# Fitting a nanobody to the helices of a plant Myb-like domain

A helical surface that mixes small polar side chains, exposed leucines and acidic groups poses an awkward chemical problem. A binder must cover the greasy parts while replacing the hydrogen bonds that the polar parts would otherwise make with water. Here that surface belongs to a Myb-like domain-containing protein from rosids, and the binder is a nanobody. Every structure and effect described is a model-based prediction, untested by experiment.

Target sequence: MARGRSMRAPRMRWTSSLHAQFVHAVELLGGHERATPKSVLELMDVKDLTLAHVKSHLQMFRAHKTTEKPAASPGN

Starting nanobody: QVQLQESGGGLVQPGGSLRLSCAASGSSISGSIVGWYRQAPGKQREPVAISTPGGKTGYAEPVKGRFTISRDNAQNKVYLQMNSLKPEDTAVYYCWLHRIERDEYSWGQGTQVTVSS

A model of the two together, with the target as the first chain:
Amino acid sequence: MARGRSMRAPRMRWTSSLHAQFVHAVELLGGHERATPKSVLELMDVKDLTLAHVKSHLQMFRAHKTTEKPAASPGN
Amino acid sequence: QVQLQESGGGLVQPGGSLRLSCAASGSSISGSIVGWYRQAPGKQREPVAISTPGGKTGYAEPVKGRFTISRDNAQNKVYLQMNSLKPEDTAVYYCWLHRIERDEYSWGQGTQVTVSS
Repeated sequence: MARGRSMRAPRMRWTSSLHAQFVHAVELLGGHERATPKSVLELMDVKDLTLAHVKSHLQMFRAHKTTEKPAASPGN
Repeated sequence: QVQLQESGGGLVQPGGSLRLSCAASGSSISGSIVGWYRQAPGKQREPVAISTPGGKTGYAEPVKGRFTISRDNAQNKVYLQMNSLKPEDTAVYYCWLHRIERDEYSWGQGTQVTVSS
């Protein structure tokens, strides 16, 4: 039986290092529009990382990309 | 300020092998993600392989099983062993590095690989 908090699977903590690995995997697969959660998961090969973790993160990453480049970014 | 210098490119017959090297200077590659991109004539640049500080490696589908990336943190070098080369592998190959904590990217000037009879 799972022993997660409230009987749920552990949440994935997306550290800066883990996120960087994700970004490079996405780029390796042809960018966020071409990469699929399954292909990213397989390529990253991180212990305890699941398809659901990657799917959620990829959805957030894609959403961020489509809203990125508002005038709020001064060049950084 | 990381400078990258690729070497090892050349002309090779289909089925042959090449080993690319990338010497880094200006900072240690320890703690950085390193990798290789390539660009064929008339095509957009595409990633080939990555090596993470934690020892993971990843490969683009067209090169899986044929290419092997490795790194030598002590000598500050990155390598790409390319076996079973095909004409579609013809491209300029670029070494790159991402310093994670500084979110900085560095790129080499590229080395030409040509696979032809």

Residues are numbered sequentially along each chain, not by an antibody scheme. Each candidate is built on the running best, and its changes carry forward only if it takes that place.

## The His24 helix and the Asp45 loop

At the start, the target's His24 is surrounded by binder residues Ile33, Ile50, Trp96, His98 and Tyr105, with His98 also hydrogen-bonding to it. The binder's Tyr37 hydrogen-bonds to the target's Glu27, and its Lys56 reaches the target's Asp45.

With p.Lys56Arg + p.His98Phe, the binder is predicted to be looser than the running best. Lys56, in CDR2, lies against the target's Asp45 and hydrogen-bonds to its backbone. Arginine keeps the positive charge, while phenylalanine cannot reproduce the hydrogen bond of His98, in CDR3. The candidate has no reliable pose, so its new contacts are unknown.

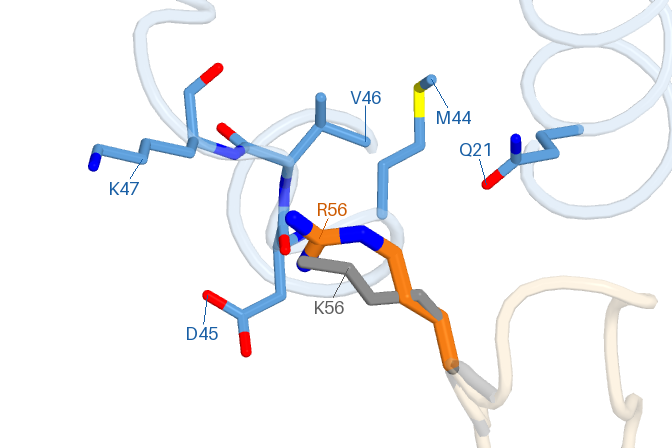
The binder's p.Lys56Arg near target Met44, Asp45 and Val46, with the old side chain gray, the new one orange and target residues blue. Dashes in these pictures mark polar contacts in a single prediction; only those that persist from model to model count as bonds in the text.

Introduced into this binder, p.Lys56Arg + p.Tyr105Asp is a predicted setback. The arginine now accompanies a small acid in place of the CDR3 ring that rests on the target's His24. Aspartate offers less packing surface, but without a trustworthy pose neither change can be blamed.

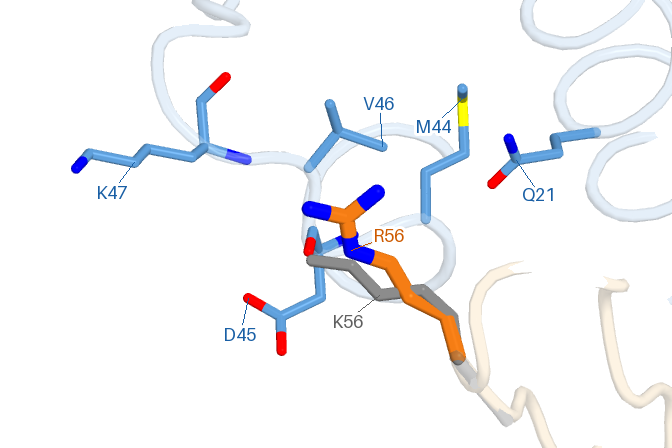
The binder's p.Lys56Arg near target Asp45, Val46 and Lys47.

The p.His98Tyr + p.Glu104Thr variant looks, in the model, like a worse binder than the running best. Tyrosine can hydrogen-bond, but its hydroxyl reaches farther than the histidine nitrogens facing the target's His24. Glu104, also in CDR3, has no steady contact to lose. The complex is too uncertain to show a cause.

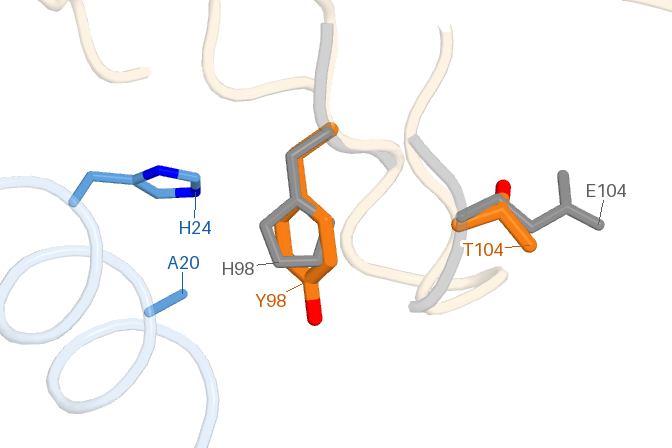
The binder's p.His98Tyr + p.Glu104Thr with target Ala20 and His24.

For p.Lys56Arg + p.His98Tyr, the computed result is a loss in binding. Both changes enlarge hydrogen-bonding side chains, by the target's Asp45 and His24 respectively. No dependable pose shows whether those bonds survive.

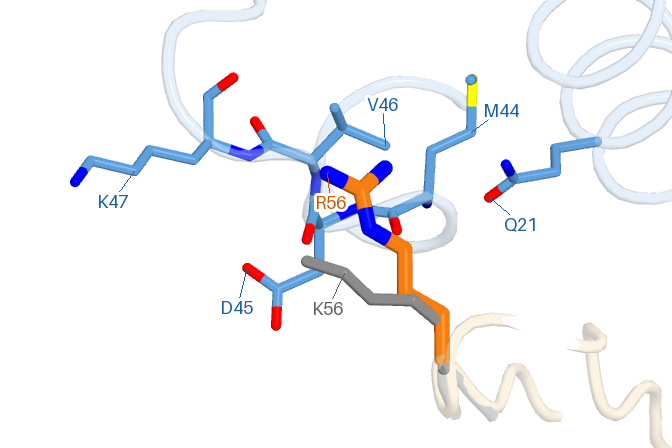
The binder's p.Lys56Arg with target Gln21, Met44 and Asp45.

In terms of predicted binding, p.Gly58Ser + p.Tyr105Phe is a step backward. Gly58, in CDR2, only grazes the target's Leu28 and Leu43, and serine adds a polar group beside them. Phenylalanine keeps the ring that meets His24 but drops its hydroxyl. Modest as these changes are, the model cannot place the binder securely.

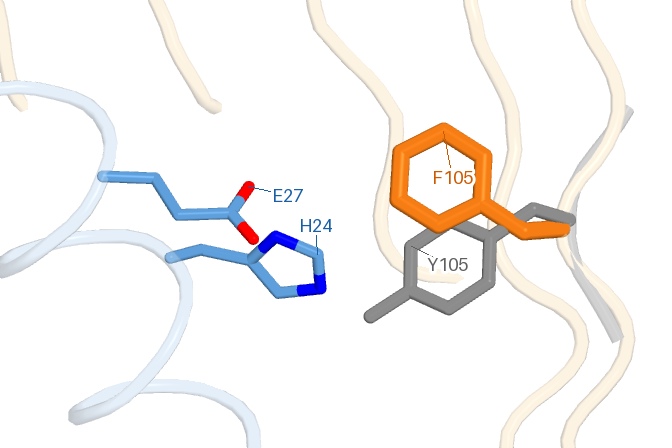
The binder's p.Tyr105Phe beside target His24 and Glu27.

With p.Ile50Leu + p.His98Tyr, the binder is expected to be looser than the running best. Ile50, in CDR2, nestles against the target's His24 and Leu28, and leucine is similarly greasy but branches differently. The pose is again uncertain. Tyr98 has now lost with three different partners, which suggests a poor fit without isolating it.

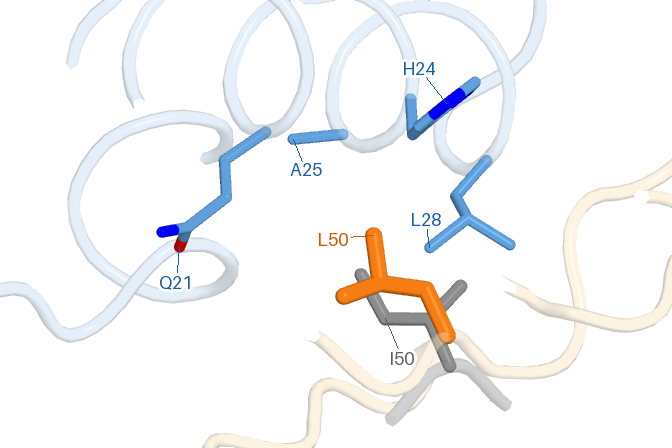
The binder's p.Ile50Leu among target Gln21, His24, Ala25 and Leu28.

## CDR3 and the helix from Ser16 to His24

Introduced into this binder, p.Ser28Thr + p.His98Phe is a modelled setback. The binder's Ser28, in CDR1, makes no lasting contact, so the evident cost is the hydrogen bond from His98 to the target's His24. With no convincing pose, that remains a guess.

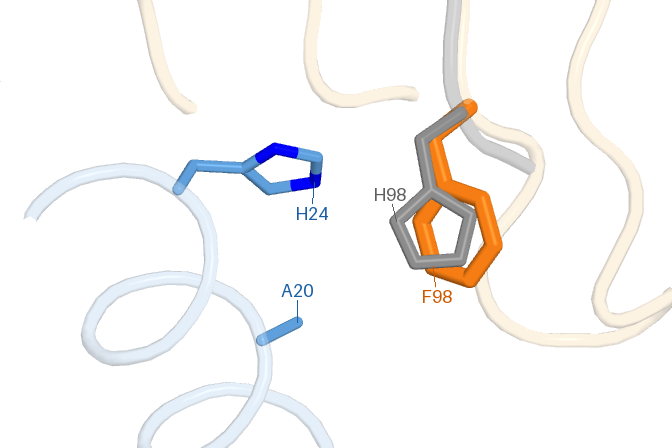
The binder's p.His98Phe near target Ala20 and His24.

The p.His98Phe + p.Asp103Asn variant is predicted to be a far better binder and becomes the running best. Phe98 leaves the target's His24 to lie against Ser17 and Ala20. Where Asp103 had no steady contact, Asn103 meets the target's Ser16 and Ser17 and hydrogen-bonds to Ser16. The binder's Tyr105 gains a hydrogen bond to His24, and its Ile100 now touches Gln21.

Unlike aspartate, asparagine is neutral and can donate hydrogen bonds, which plausibly suits this serine-rich start of the helix. Phe98 has lost twice with other partners, so Asn103 may be what makes it workable, though neither is tried alone.

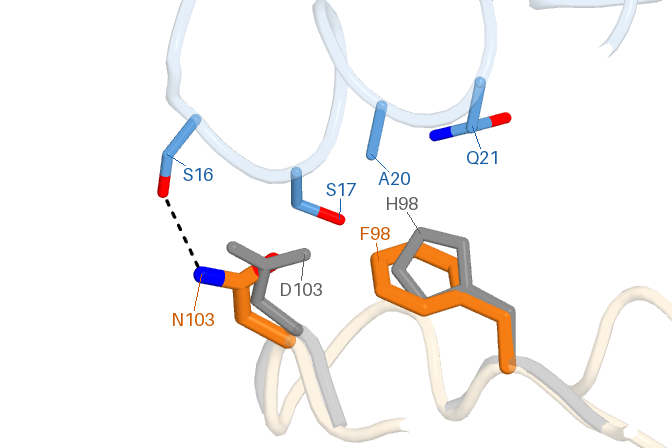
The binder's p.His98Phe + p.Asp103Asn with target Ser16, Ser17, Ala20 and Gln21.

For p.Lys56Arg + p.Tyr105Glu, the computed result is a gain in binding, and both changes carry forward. By now Lys56 hydrogen-bonds to the backbone of the target's Glu42 and rests on Asp45. Arg56 keeps both interactions and extends its packing across Glu42 and Leu43, as might suit a broad cation between acids. Glu105 gives up the tyrosine's hydrogen bond and only brushes the target's His24, which gains a hydrogen bond from framework residue Tyr37. Arg56 appears in three earlier losses, so any benefit seems to depend on context.

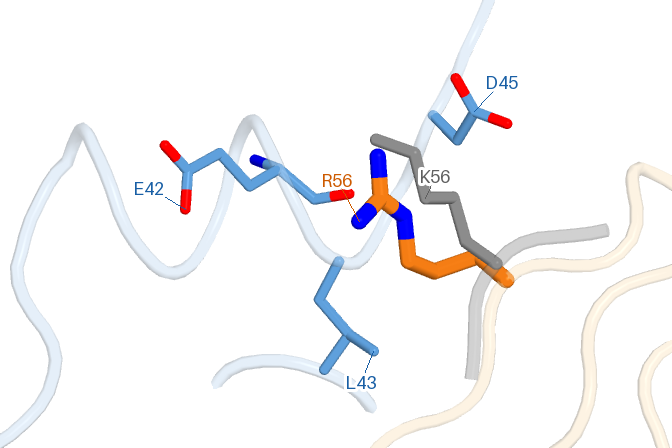
The binder's p.Lys56Arg against target Glu42, Leu43 and Asp45.

In terms of predicted binding, p.Tyr59Phe + p.Ile100Gly is a large step backward. Tyr59, in CDR2, has only glancing contact with the target's Leu28. Ile100, in CDR3, leans on the target's Gln21 and hydrogen-bonds through its backbone to Ser17. Glycine removes that side chain and may loosen the loop, though no reliable pose confirms this.

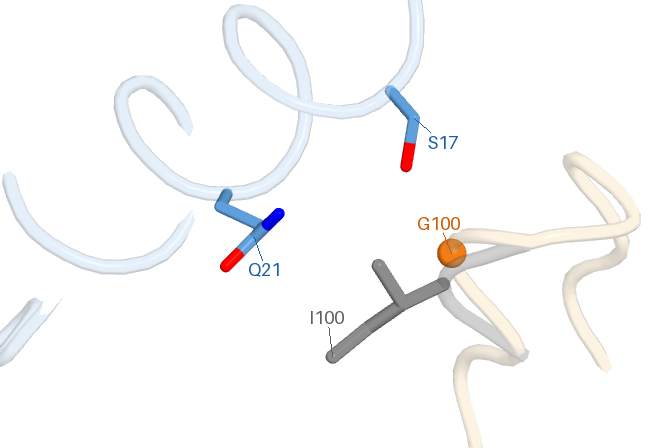
The binder's p.Ile100Gly near target Ser17 and Gln21.

With p.Arg99Ser + p.Ile100Pro, the binder is expected to be far looser than the running best. Neither residue at binder position 99 holds a steady contact, and Pro100 keeps both the backbone bond to the target's Ser17 and the packing on Gln21. The contacts do not explain this loss.

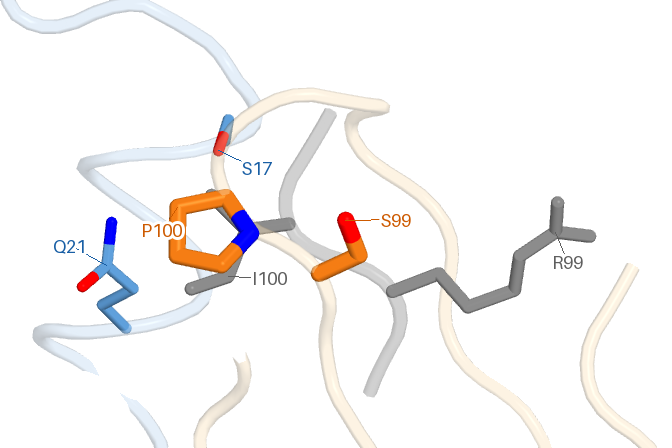
The binder's p.Arg99Ser + p.Ile100Pro with target Ser17 and Gln21.

Introduced into this binder, p.Arg56His + p.Ile100Leu is a severe predicted setback. Histidine is shorter than arginine and mostly uncharged, so it may not span the target's Glu42, Leu43 and Asp45. Leucine alters the branching next to the target's Gln21. The pose is too doubtful to separate these effects.

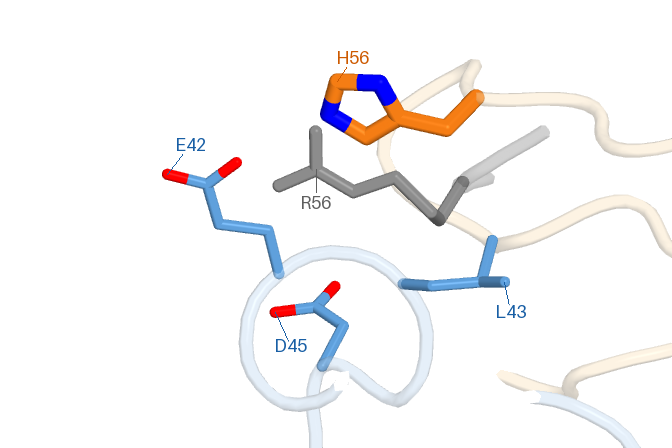
The binder's p.Arg56His near target Glu42, Leu43 and Asp45.

## The face around Gln21, Leu28 and Leu43

The p.Gly58Phe + p.Ile100Ala variant looks, by computation, like a far worse binder than the running best. A bulky ring could crowd the target's Leu28 and Leu43, which glycine just skims, while alanine offers Gln21 less surface. No credible pose emerges. All four replacements of Ile100 accompany large losses, hinting that its shape matters, but each comes with a second change.

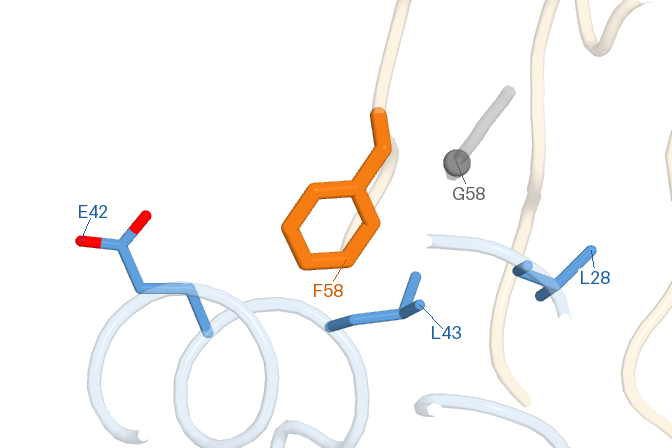
The binder's p.Gly58Phe near target Leu28, Glu42 and Leu43.

For p.Ile33Phe + p.Tyr59Ile, the modelled result is a large loss in binding. Ile33, in CDR1, sits against the target's Gln21, where phenylalanine may be too big. Ile59 replaces a ring that scarcely reaches the target's Leu28. The binder's placement is uncertain, so crowding is only an inference.

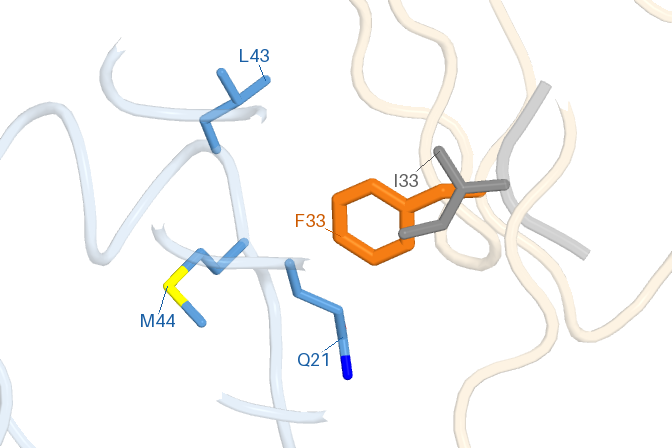
The binder's p.Ile33Phe near target Gln21, Leu43 and Met44.

In terms of predicted binding, p.Ile33Thr + p.Phe98Leu is an improvement, and it becomes the running best. Threonine branches like isoleucine and still packs against the target's Gln21, but its hydroxyl permits a new hydrogen bond to that amide. Leu98 keeps the current contacts of Phe98 with the target's Ala20 and Gln21 and also reaches Ser17. Either change could account for the gain.

The rest of the binder adjusts too. Framework residues Tyr37 and Pro47 close onto the target's His24, and the backbone of Ala49 hydrogen-bonds to it. Ile100 loses its bond to Ser17 and its contact with Gln21, and Asn103 loses its packing on Ser17.

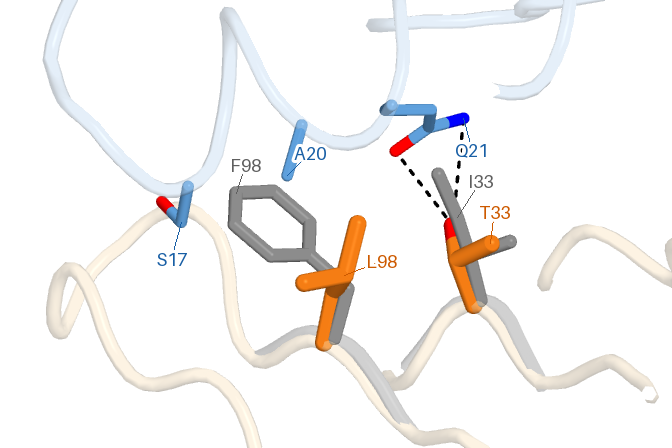
The binder's p.Ile33Thr + p.Phe98Leu with target Ser17, Ala20 and Gln21.

With p.Gly54Pro + p.Arg56Leu, the binder is predicted to be looser than the running best. Pro54, in CDR2, presses on the target's Asp45, which glycine hardly reaches. Leu56 still meets Leu43 and Asp45 but loses Glu42, including the backbone hydrogen bond, and the binder's Ile50 comes away from Leu43. Extra nonpolar contact apparently does not replace a long, charged donor here.

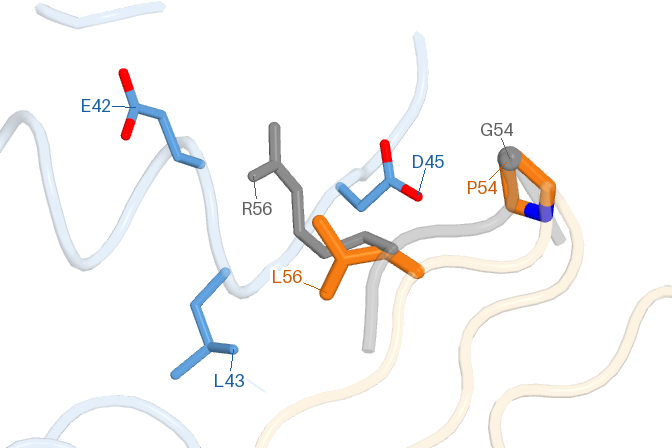
The binder's p.Gly54Pro + p.Arg56Leu beside target Glu42, Leu43 and Asp45.

## The interface as a whole

The best design overall carries p.Ile33Thr + p.Lys56Arg + p.His98Leu + p.Asp103Asn + p.Tyr105Glu. It is predicted to bind far better than the start, with a confidently modelled interface.

Final nanobody: QVQLQESGGGLVQPGGSLRLSCAASGSSISGSTVGWYRQAPGKQREPVAISTPGGRTGYAEPVKGRFTISRDNAQNKVYLQMNSLKPEDTAVYYCWLLRIERNEESWGQGTQVTVSS

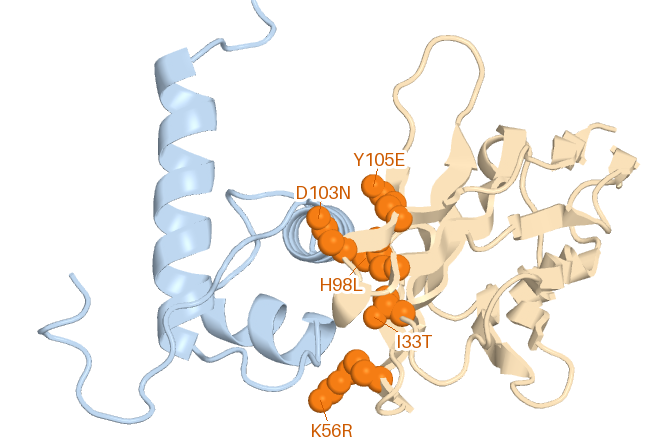
The whole final complex, with the target pale blue, the binder pale orange and side chains that differ from the start as orange spheres.

The predictions favor a neutral amide at binder position 103, hydrogen-bonding to the target's Ser16 and Ser17, with Ile100 against Ser17 and Leu18. Along the helix, they favor a medium-sized hydrophobe at 98 over Ala20 and a small hydroxyl-bearing residue at 33 for Gln21. The target's His24 is enclosed by the binder's Tyr37, Pro47, Ile50 and Trp96 and the backbone of Ala49, so position 105 need not be aromatic. At the acidic end, the models prefer a long cation at 56 reaching the backbone of Glu42, alongside Thr52 hydrogen-bonding to Asp45.

They disfavor tyrosine at 98, bulky rings at 33 or 58, shorter uncharged residues at 56 and replacement of Ile100. Because every change comes paired, these preferences describe combinations more securely than single residues.